The target was a DUF3006 domain-containing protein from Ruminococcus, possibly a single domain of it.

Target sequence: MTVIDRFENGYAVLVNESGTVIIPKSELPPDAAEGDAVLLRDGRYVTDRKAAEKKRKQVRERLKRLIKEDKQ

Its site lay mostly on strands, which carried Tyr11, Leu14, Asn16, the run from Gly19 to Pro24, Leu40 and Tyr45. Thr2, Ser18 and Gly43 sat in loops, and Glu27 in a helix. The binder was a nanobody, numbered sequentially along its chain.

Starting binder: QVQLQESGGGLVQAGGSLRLSCAVSGSLSRIFYMGWYRQAPGKQREFVASISRGGSTLYRDSVKGRFTISRDNAKNTVYLQMNSLKPEDTAVYYCNAVGPDPENPGDEAFYWGQGTQVTVSS

Here is the predicted structure of the unmutated complex.
Amino acid sequence: MTVIDRFENGYAVLVNESGTVIIPKSELPPDAAEGDAVLLRDGRYVTDRKAAEKKRKQVRERLKRLIKEDKQ
Amino acid sequence: QVQLQESGGGLVQAGGSLRLSCAVSGSLSRIFYMGWYRQAPGKQREFVASISRGGSTLYRDSVKGRFTISRDNAKNTVYLQMNSLKPEDTAVYYCNAVGPDPENPGDEAFYWGQGTQVTVSS
Repeated sequence: MTVIDRFENGYAVLVNESGTVIIPKSELPPDAAEGDAVLLRDGRYVTDRKAAEKKRKQVRERLKRLIKEDKQ
Repeated sequence: QVQLQESGGGLVQAGGSLRLSCAVSGSLSRIFYMGWYRQAPGKQREFVASISRGGSTLYRDSVKGRFTISRDNAKNTVYLQMNSLKPEDTAVYYCNAVGPDPENPGDEAFYWGQGTQVTVSS
């Protein structure tokens, strides 16, 4: 899974299991943000909303469990 | 397997020029980005230049106007023309390519060459 690590001076830093590469920020969708998962579709990067949504769900469920186990 | 072969490095005087080449071979069906990175002793690897499949380029600020990246899509080859070289440009230069991961469809893989030494003497 490739993730946008950060934006710098008009470029984007992409990170995955193979390492880190730099591409122009203009090659990403205009709504792309740091931390978004991306994938290449037909030679263009798109945000992978399924992966991002799934991860957000996992974090939310973990928080609910921790709050429920908190004795007050 | 995908292989990246750099060539064109060497020793050059300050103010001189070098042209690096990197050819991509093997089973990589599509190359979306190609680029150059460099690493000097005791430093982190740093971005130098990249070029997209469509020809869009990006340069590190310190090399703008001196270095030119270009690409021959028919040969799957990327070039780096380095002019007005400075001792600060001394490093191992690595070729990079971004393409599909053949073992994980839908994922990208980042492919790297073994590097070529560029030494700029004052």

No binding was measured: every structure and outcome here came from computational prediction. Each candidate was built on the best design so far, the incumbent, and compared with it.

Introduced into the binder, L58K gave a predicted affinity that was compromised. Leu58, in CDR2, had rested against the target's Tyr11 and Pro24, and with lysine the binder could not be placed reliably. A charged side chain was presumably a poor partner for those rings.

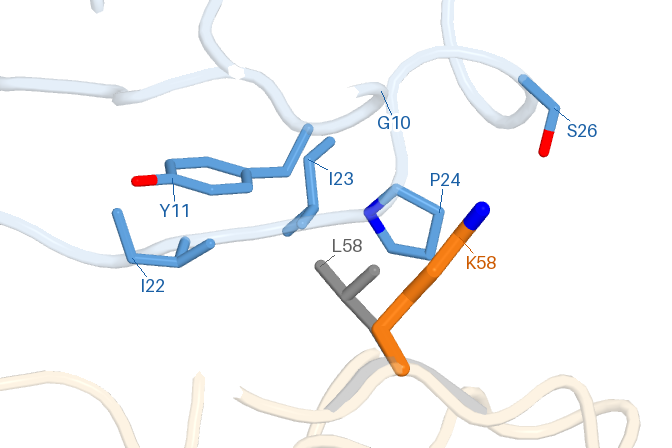
L58K overlaid on the earlier pose near target Tyr11 and Pro24, with the old side chain gray, the new one orange and target residues blue. Only one of the repeated predictions is pictured each time, with dashes for its possible hydrogen bonds; the text goes by what most predictions agree on, which may be fewer bonds.

In the presence of S56A and N96T, predicted binding appeared diminished. Ser56 in CDR2 had only grazed the target's Pro24 and Glu27, and Asn96 in CDR3 its Val21. No dependable pose emerged, and such faint contacts did not explain the loss.

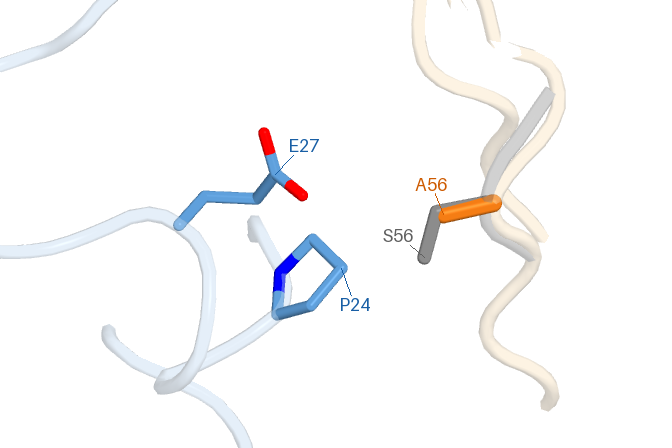
S56A overlaid on the earlier pose, beside target Pro24 and Glu27.

R53L with F110L was likely a setback for predicted affinity. Arg53 in CDR2 had no lasting contact, whereas Phe110 in CDR3 lay across the target's Leu14, Asn16 and the stretch from Ser18 to Val21. The complex became uncertain. Leucine may have been unable to replace a broad, flat ring, although the swaps were not separated.

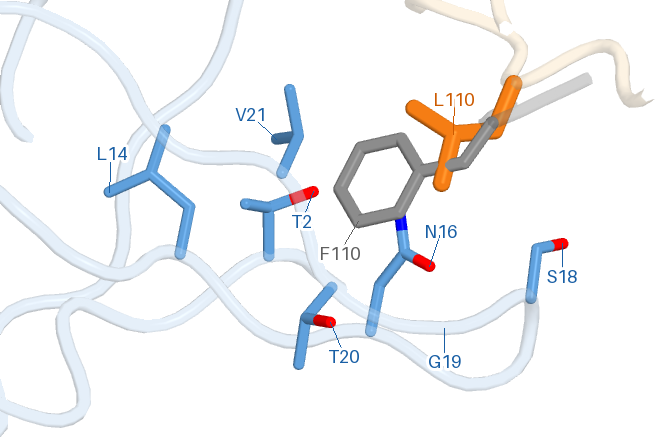
F110L with target Leu14, Asn16 and Ser18 to Val21.

Together, Y33R and V98I gave a predicted affinity that was greatly improved, and this candidate became the incumbent. In CDR1, Tyr33 had packed against the target's Ile23, Glu27 and Tyr45 and hydrogen-bonded to Glu27. Arg33 formed a salt bridge with that glutamate and leaned on Pro24. In CDR3, Ile98 kept valine's contact with target Val21, which the binder's Trp112 now also reached, while Leu58 lost Tyr11. Charge pairing and fuller nonpolar packing could both have contributed.

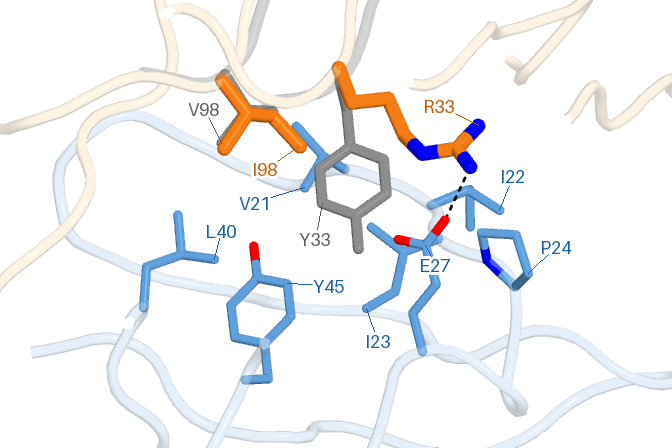
Y33R and V98I among target Val21, Ile23, Pro24, Glu27 and Tyr45.

With S50L, modelled binding appeared sharply diminished. Ser50 in CDR2 had just brushed the target's Ile22, and leucine left the binder without a credible pose. Light contact need not mean spare room, and the larger side chain may have crowded the interface.

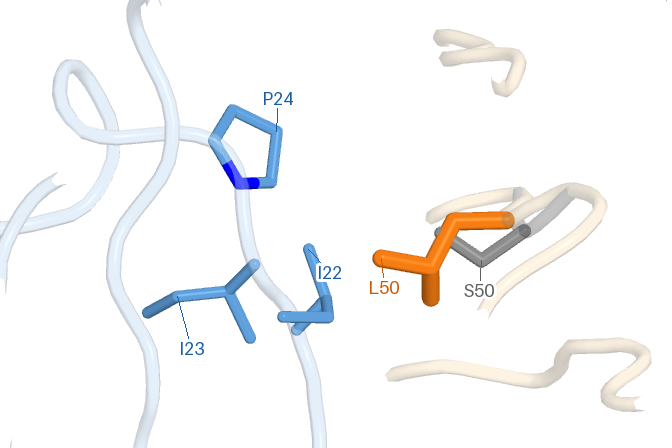
S50L overlaid on the earlier pose, beside target Ile22, Ile23 and Pro24.

N96H was likely a major setback for computed affinity. Asn96 had made only glancing contact with target Val21, and the histidine variant could not be positioned with confidence. Both replacements tried here had lost, one of them alongside another swap, but the contacts did not reveal why asparagine was preferred.

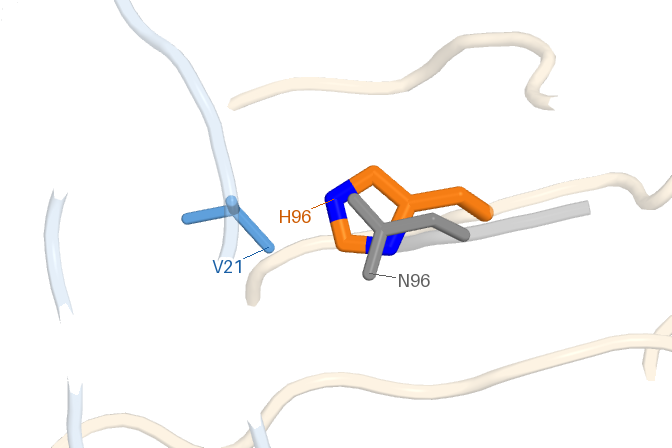
N96H beside target Val21.

The pair R33N and L58F gave a predicted affinity that was severely compromised, with no trustworthy pose. Neutral, short asparagine could not reproduce Arg33's salt bridge to target Glu27, and phenylalanine brought a rigid ring to where Leu58 had met Pro24. Either could have been responsible.

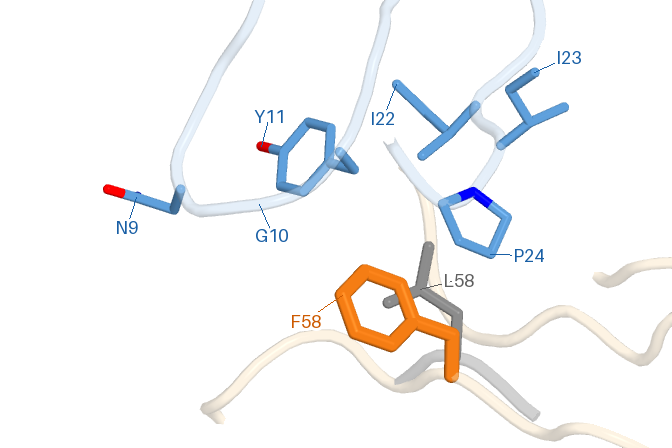
L58F overlaid on the earlier pose, near target Tyr11, Ile22 and Pro24.

In the presence of G106F and F110T, predicted binding appeared much diminished. Gly106 in CDR3 had skimmed the target's Leu39 and Leu40, while Phe110 had covered the patch from Leu14 to Val21. The model settled on no clear arrangement. Threonine offered little surface for that patch, and replacing glycine may also have restricted the loop.

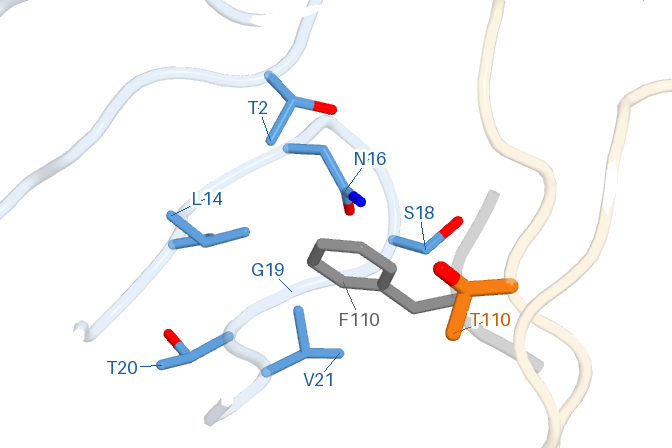
F110T with target Leu14, Asn16, Thr20 and Val21.

R53S with E108D was likely an improvement in predicted affinity, and both swaps were carried forward. Position 53 stayed clear of the target. In CDR3, Glu108 had hydrogen-bonded to target Thr2 and packed against Thr2 and Leu40. Asp108 kept the hydrogen bond and the Leu40 contact, and it both bonded to and packed against Tyr45. The shorter acid may have sat better between the two hydroxyl groups, though a contribution from Ser53 could not be excluded.

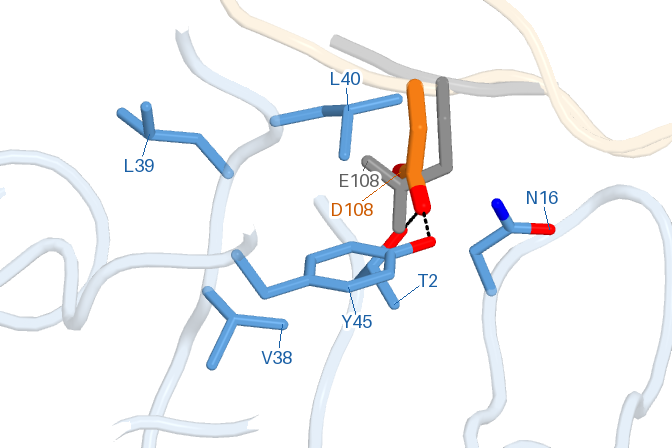
E108D among target Thr2, Leu40 and Tyr45.

Introduced together, S52R and F110G gave a modelled affinity that was badly compromised, and the binder took a different pose. Ser52 in CDR2 had been at the fringe of target Glu27. Arg52 formed a salt bridge with it and a hydrogen bond to the Gly43 backbone, but also pressed against the like-charged Arg44. Gly110 lost all the ring's packing and merely brushed Leu40. The new salt bridge apparently could not make up for these costs.

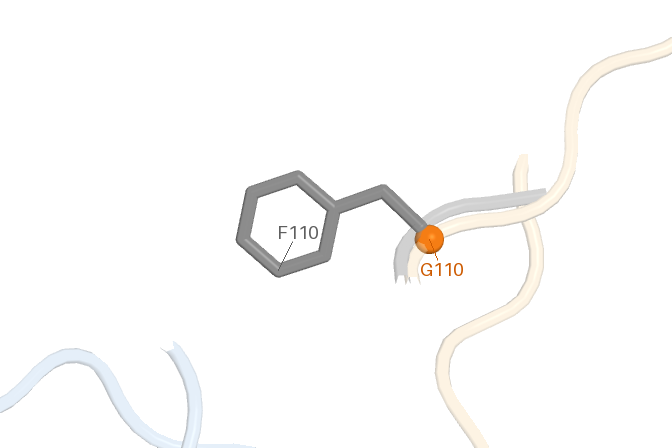
F110G, with the old binder overlaid on the new pose and no target residue near enough to be drawn.

With R33P and G106K, computed binding appeared greatly diminished, and the pose was unresolved. Proline removed the charge that had paired with target Glu27, while lysine put a long, charged chain where Gly106 had skirted Leu39 and Leu40. Both swaps could also have altered the shape of their loops.

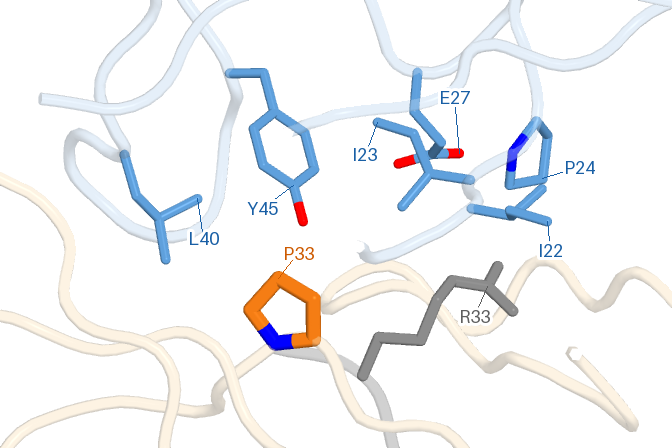
R33P near target Ile23, Pro24 and Glu27.

R33E with S50K was likely a large setback for predicted binding. Glutamate replaced the partner of target Glu27 with a charge expected to repel it, and lysine added bulk where Ser50 had lightly met Ile22. No convincing pose remained, so supplying a positive charge elsewhere did not rescue the design.

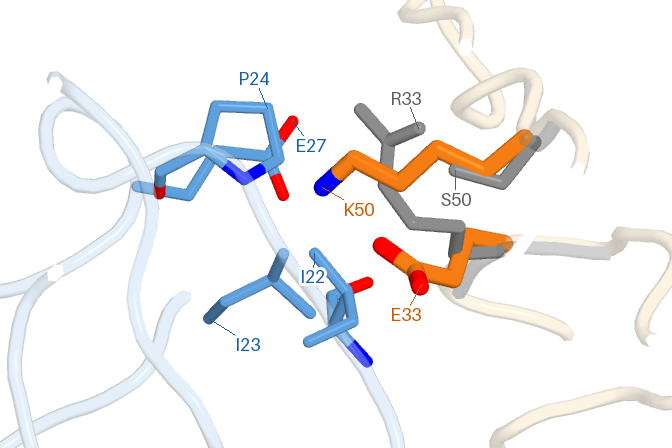
R33E and S50K overlaid on the earlier pose, near target Ile22, Pro24 and Glu27.

F32E and D108E gave a predicted affinity that was compromised. Phe32 in CDR1 had packed against the target's Glu27, Leu40, Gly43 and Tyr45, of which Glu32 retained only Leu40. Glu108 kept the hydrogen bond to Thr2 and gained a backbone bond to Asn16, but lost aspartate's bond to Tyr45. Reduced packing, an acid near Glu27 and the missing bond were all plausible costs.

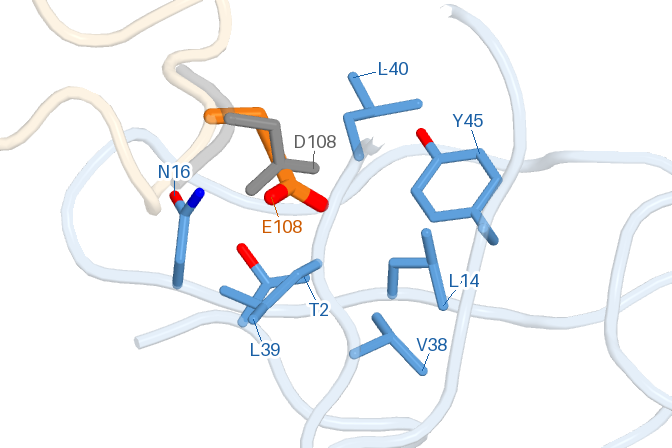
D108E among target Thr2, Asn16, Leu40 and Tyr45.

In the presence of A109V, predicted binding appeared enhanced, making this the incumbent. Ala109 in CDR3 had grazed target Asn16, and valine did little more, grazing Ser18 too. Its neighbours, however, gained backbone hydrogen bonds, Asp108 to target Asn16 and Phe110 to target Ser18. Valine favors an extended backbone, so it may have helped by shaping the loop.

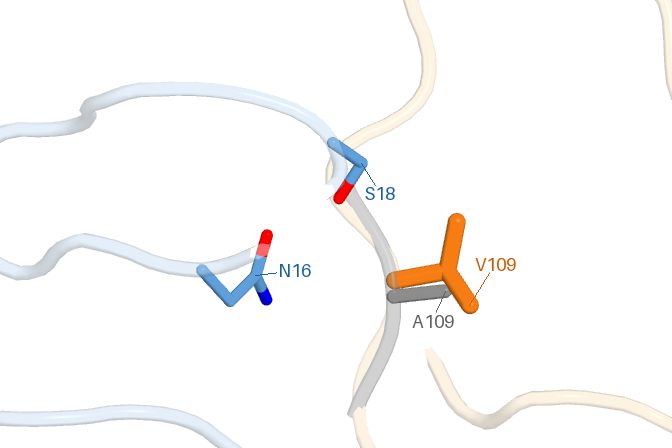
A109V beside target Asn16 and Ser18.

S52W with G99V was likely an improvement in modelled affinity, and both were kept. Where Ser52 had scarcely reached target Glu27, Trp52 hydrogen-bonded to it and packed against Glu27, Gly43, Arg44 and Tyr45. An indole offers a donor and a broad surface without arginine's charge, which could have suited this spot. In CDR3, Val99 lost glycine's faint contact with Leu40, and its contribution was unknown.

The surrounding contacts shifted too. The framework's Tyr37 gained packing on target Ile22, and Phe47 on Tyr11 and Pro24. The binder's Phe32 gave up Glu27 and Tyr45, and Arg33 moved from Pro24 to Ile23.

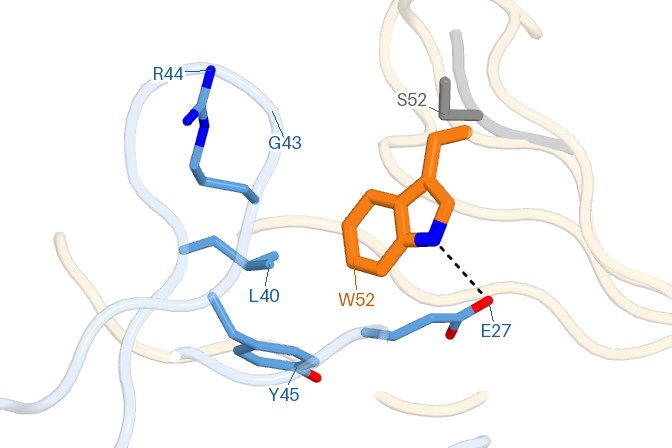
S52W with target Glu27, Gly43, Arg44 and Tyr45, the old binder overlaid on the new pose.

Introduced into the binder, R33F and D108E gave a predicted affinity that was heavily compromised. Phe33 still packed against target Ile23 but could form no salt bridge with Glu27. Glu108 kept all of aspartate's hydrogen bonds, this time including the one to Tyr45, and lost only the Leu40 packing. Elsewhere, the binder's Ser50 lost a hydrogen bond to Glu27, Trp52 lost Arg44 and Tyr37 lost Val21.

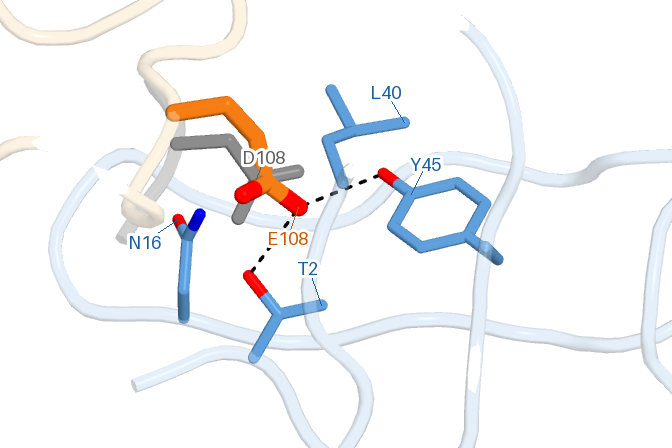
D108E with target Thr2, Asn16, Leu40 and Tyr45.

With R33F and D108S, computed binding again appeared far weaker. Phe33 kept target Ile23 without the salt bridge, and Ser50, Trp52 and Tyr37 suffered the same losses. Ser108 preserved the hydrogen bonds to the target's Thr2, Asn16 and Tyr45 but no longer packed against Leu40 or Tyr45. The shared swap pointed to the loss of Arg33 as the main cause, although both candidates had also given up Asp108.

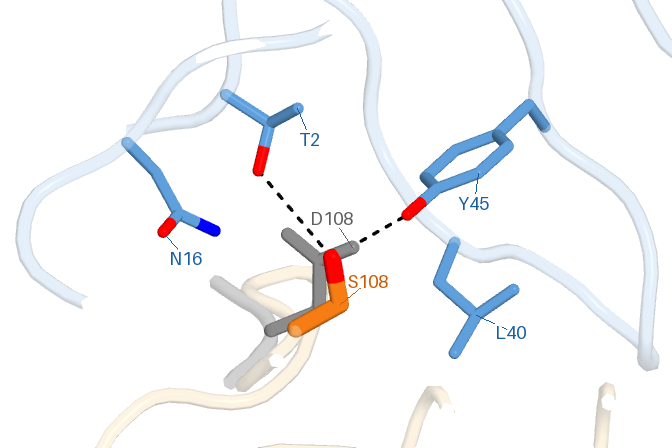
D108S with target Thr2, Asn16, Leu40 and Tyr45.

I98V was likely a major setback for predicted affinity. By this stage Ile98 packed against the target's Leu40 and Tyr45, which valine, one carbon smaller, hardly reached. A new hydrogen bond from Asp108 to target Asn16 did not compensate. This single swap showed that isoleucine mattered in this design, probably by filling the space beside those residues.

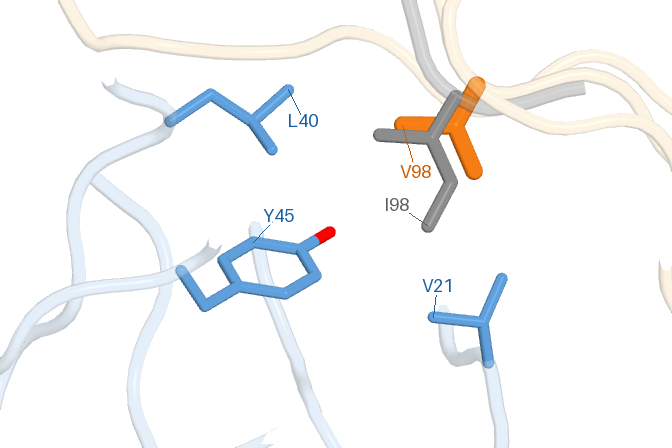
I98V near target Val21, Leu40 and Tyr45.

The best design overall was therefore the candidate that added S52W and G99V, carrying Y33R, V98I, R53S, E108D and A109V from earlier. It was predicted to bind far better than the starting nanobody, with a confidently modelled interface.

Final binder: QVQLQESGGGLVQAGGSLRLSCAVSGSLSRIFRMGWYRQAPGKQREFVASIWSGGSTLYRDSVKGRFTISRDNAKNTVYLQMNSLKPEDTAVYYCNAIVPDPENPGDDVFYWGQGTQVTVSS

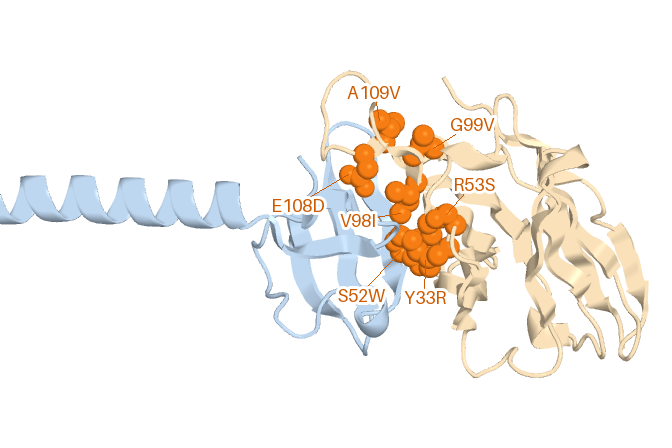
The whole final complex, with the target pale blue, the binder pale orange and side chains that differ from the start as orange spheres.

For this target, the predictions favored surrounding Glu27 with a positive charge and hydrogen-bond donors: arginine at binder position 33, serine at 50 and tryptophan at 52. They favored nonpolar cover for the target's Leu40, supplied by Phe32 and by Ile98, which also met Tyr45, and a broad aromatic ring at 110 over Leu14 to Val21. Aspartate was preferred at 108, linking the target's Thr2 and Tyr45 while packing against Leu40, with valine next door at 109. The binder's Tyr37, Phe47, Leu58 and Trp112 completed the interface around the target's Tyr11, Val21, Ile22 and Pro24.

The predictions disfavored lysine at 58, leucine at 50, histidine at 96 and valine at 98. Designs also lost whenever they replaced Arg33, shrank Phe110, substituted Gly106, put an acid at 32 or brought arginine against the target's Arg44. Those changes always came paired with another swap, so the case against each was less direct.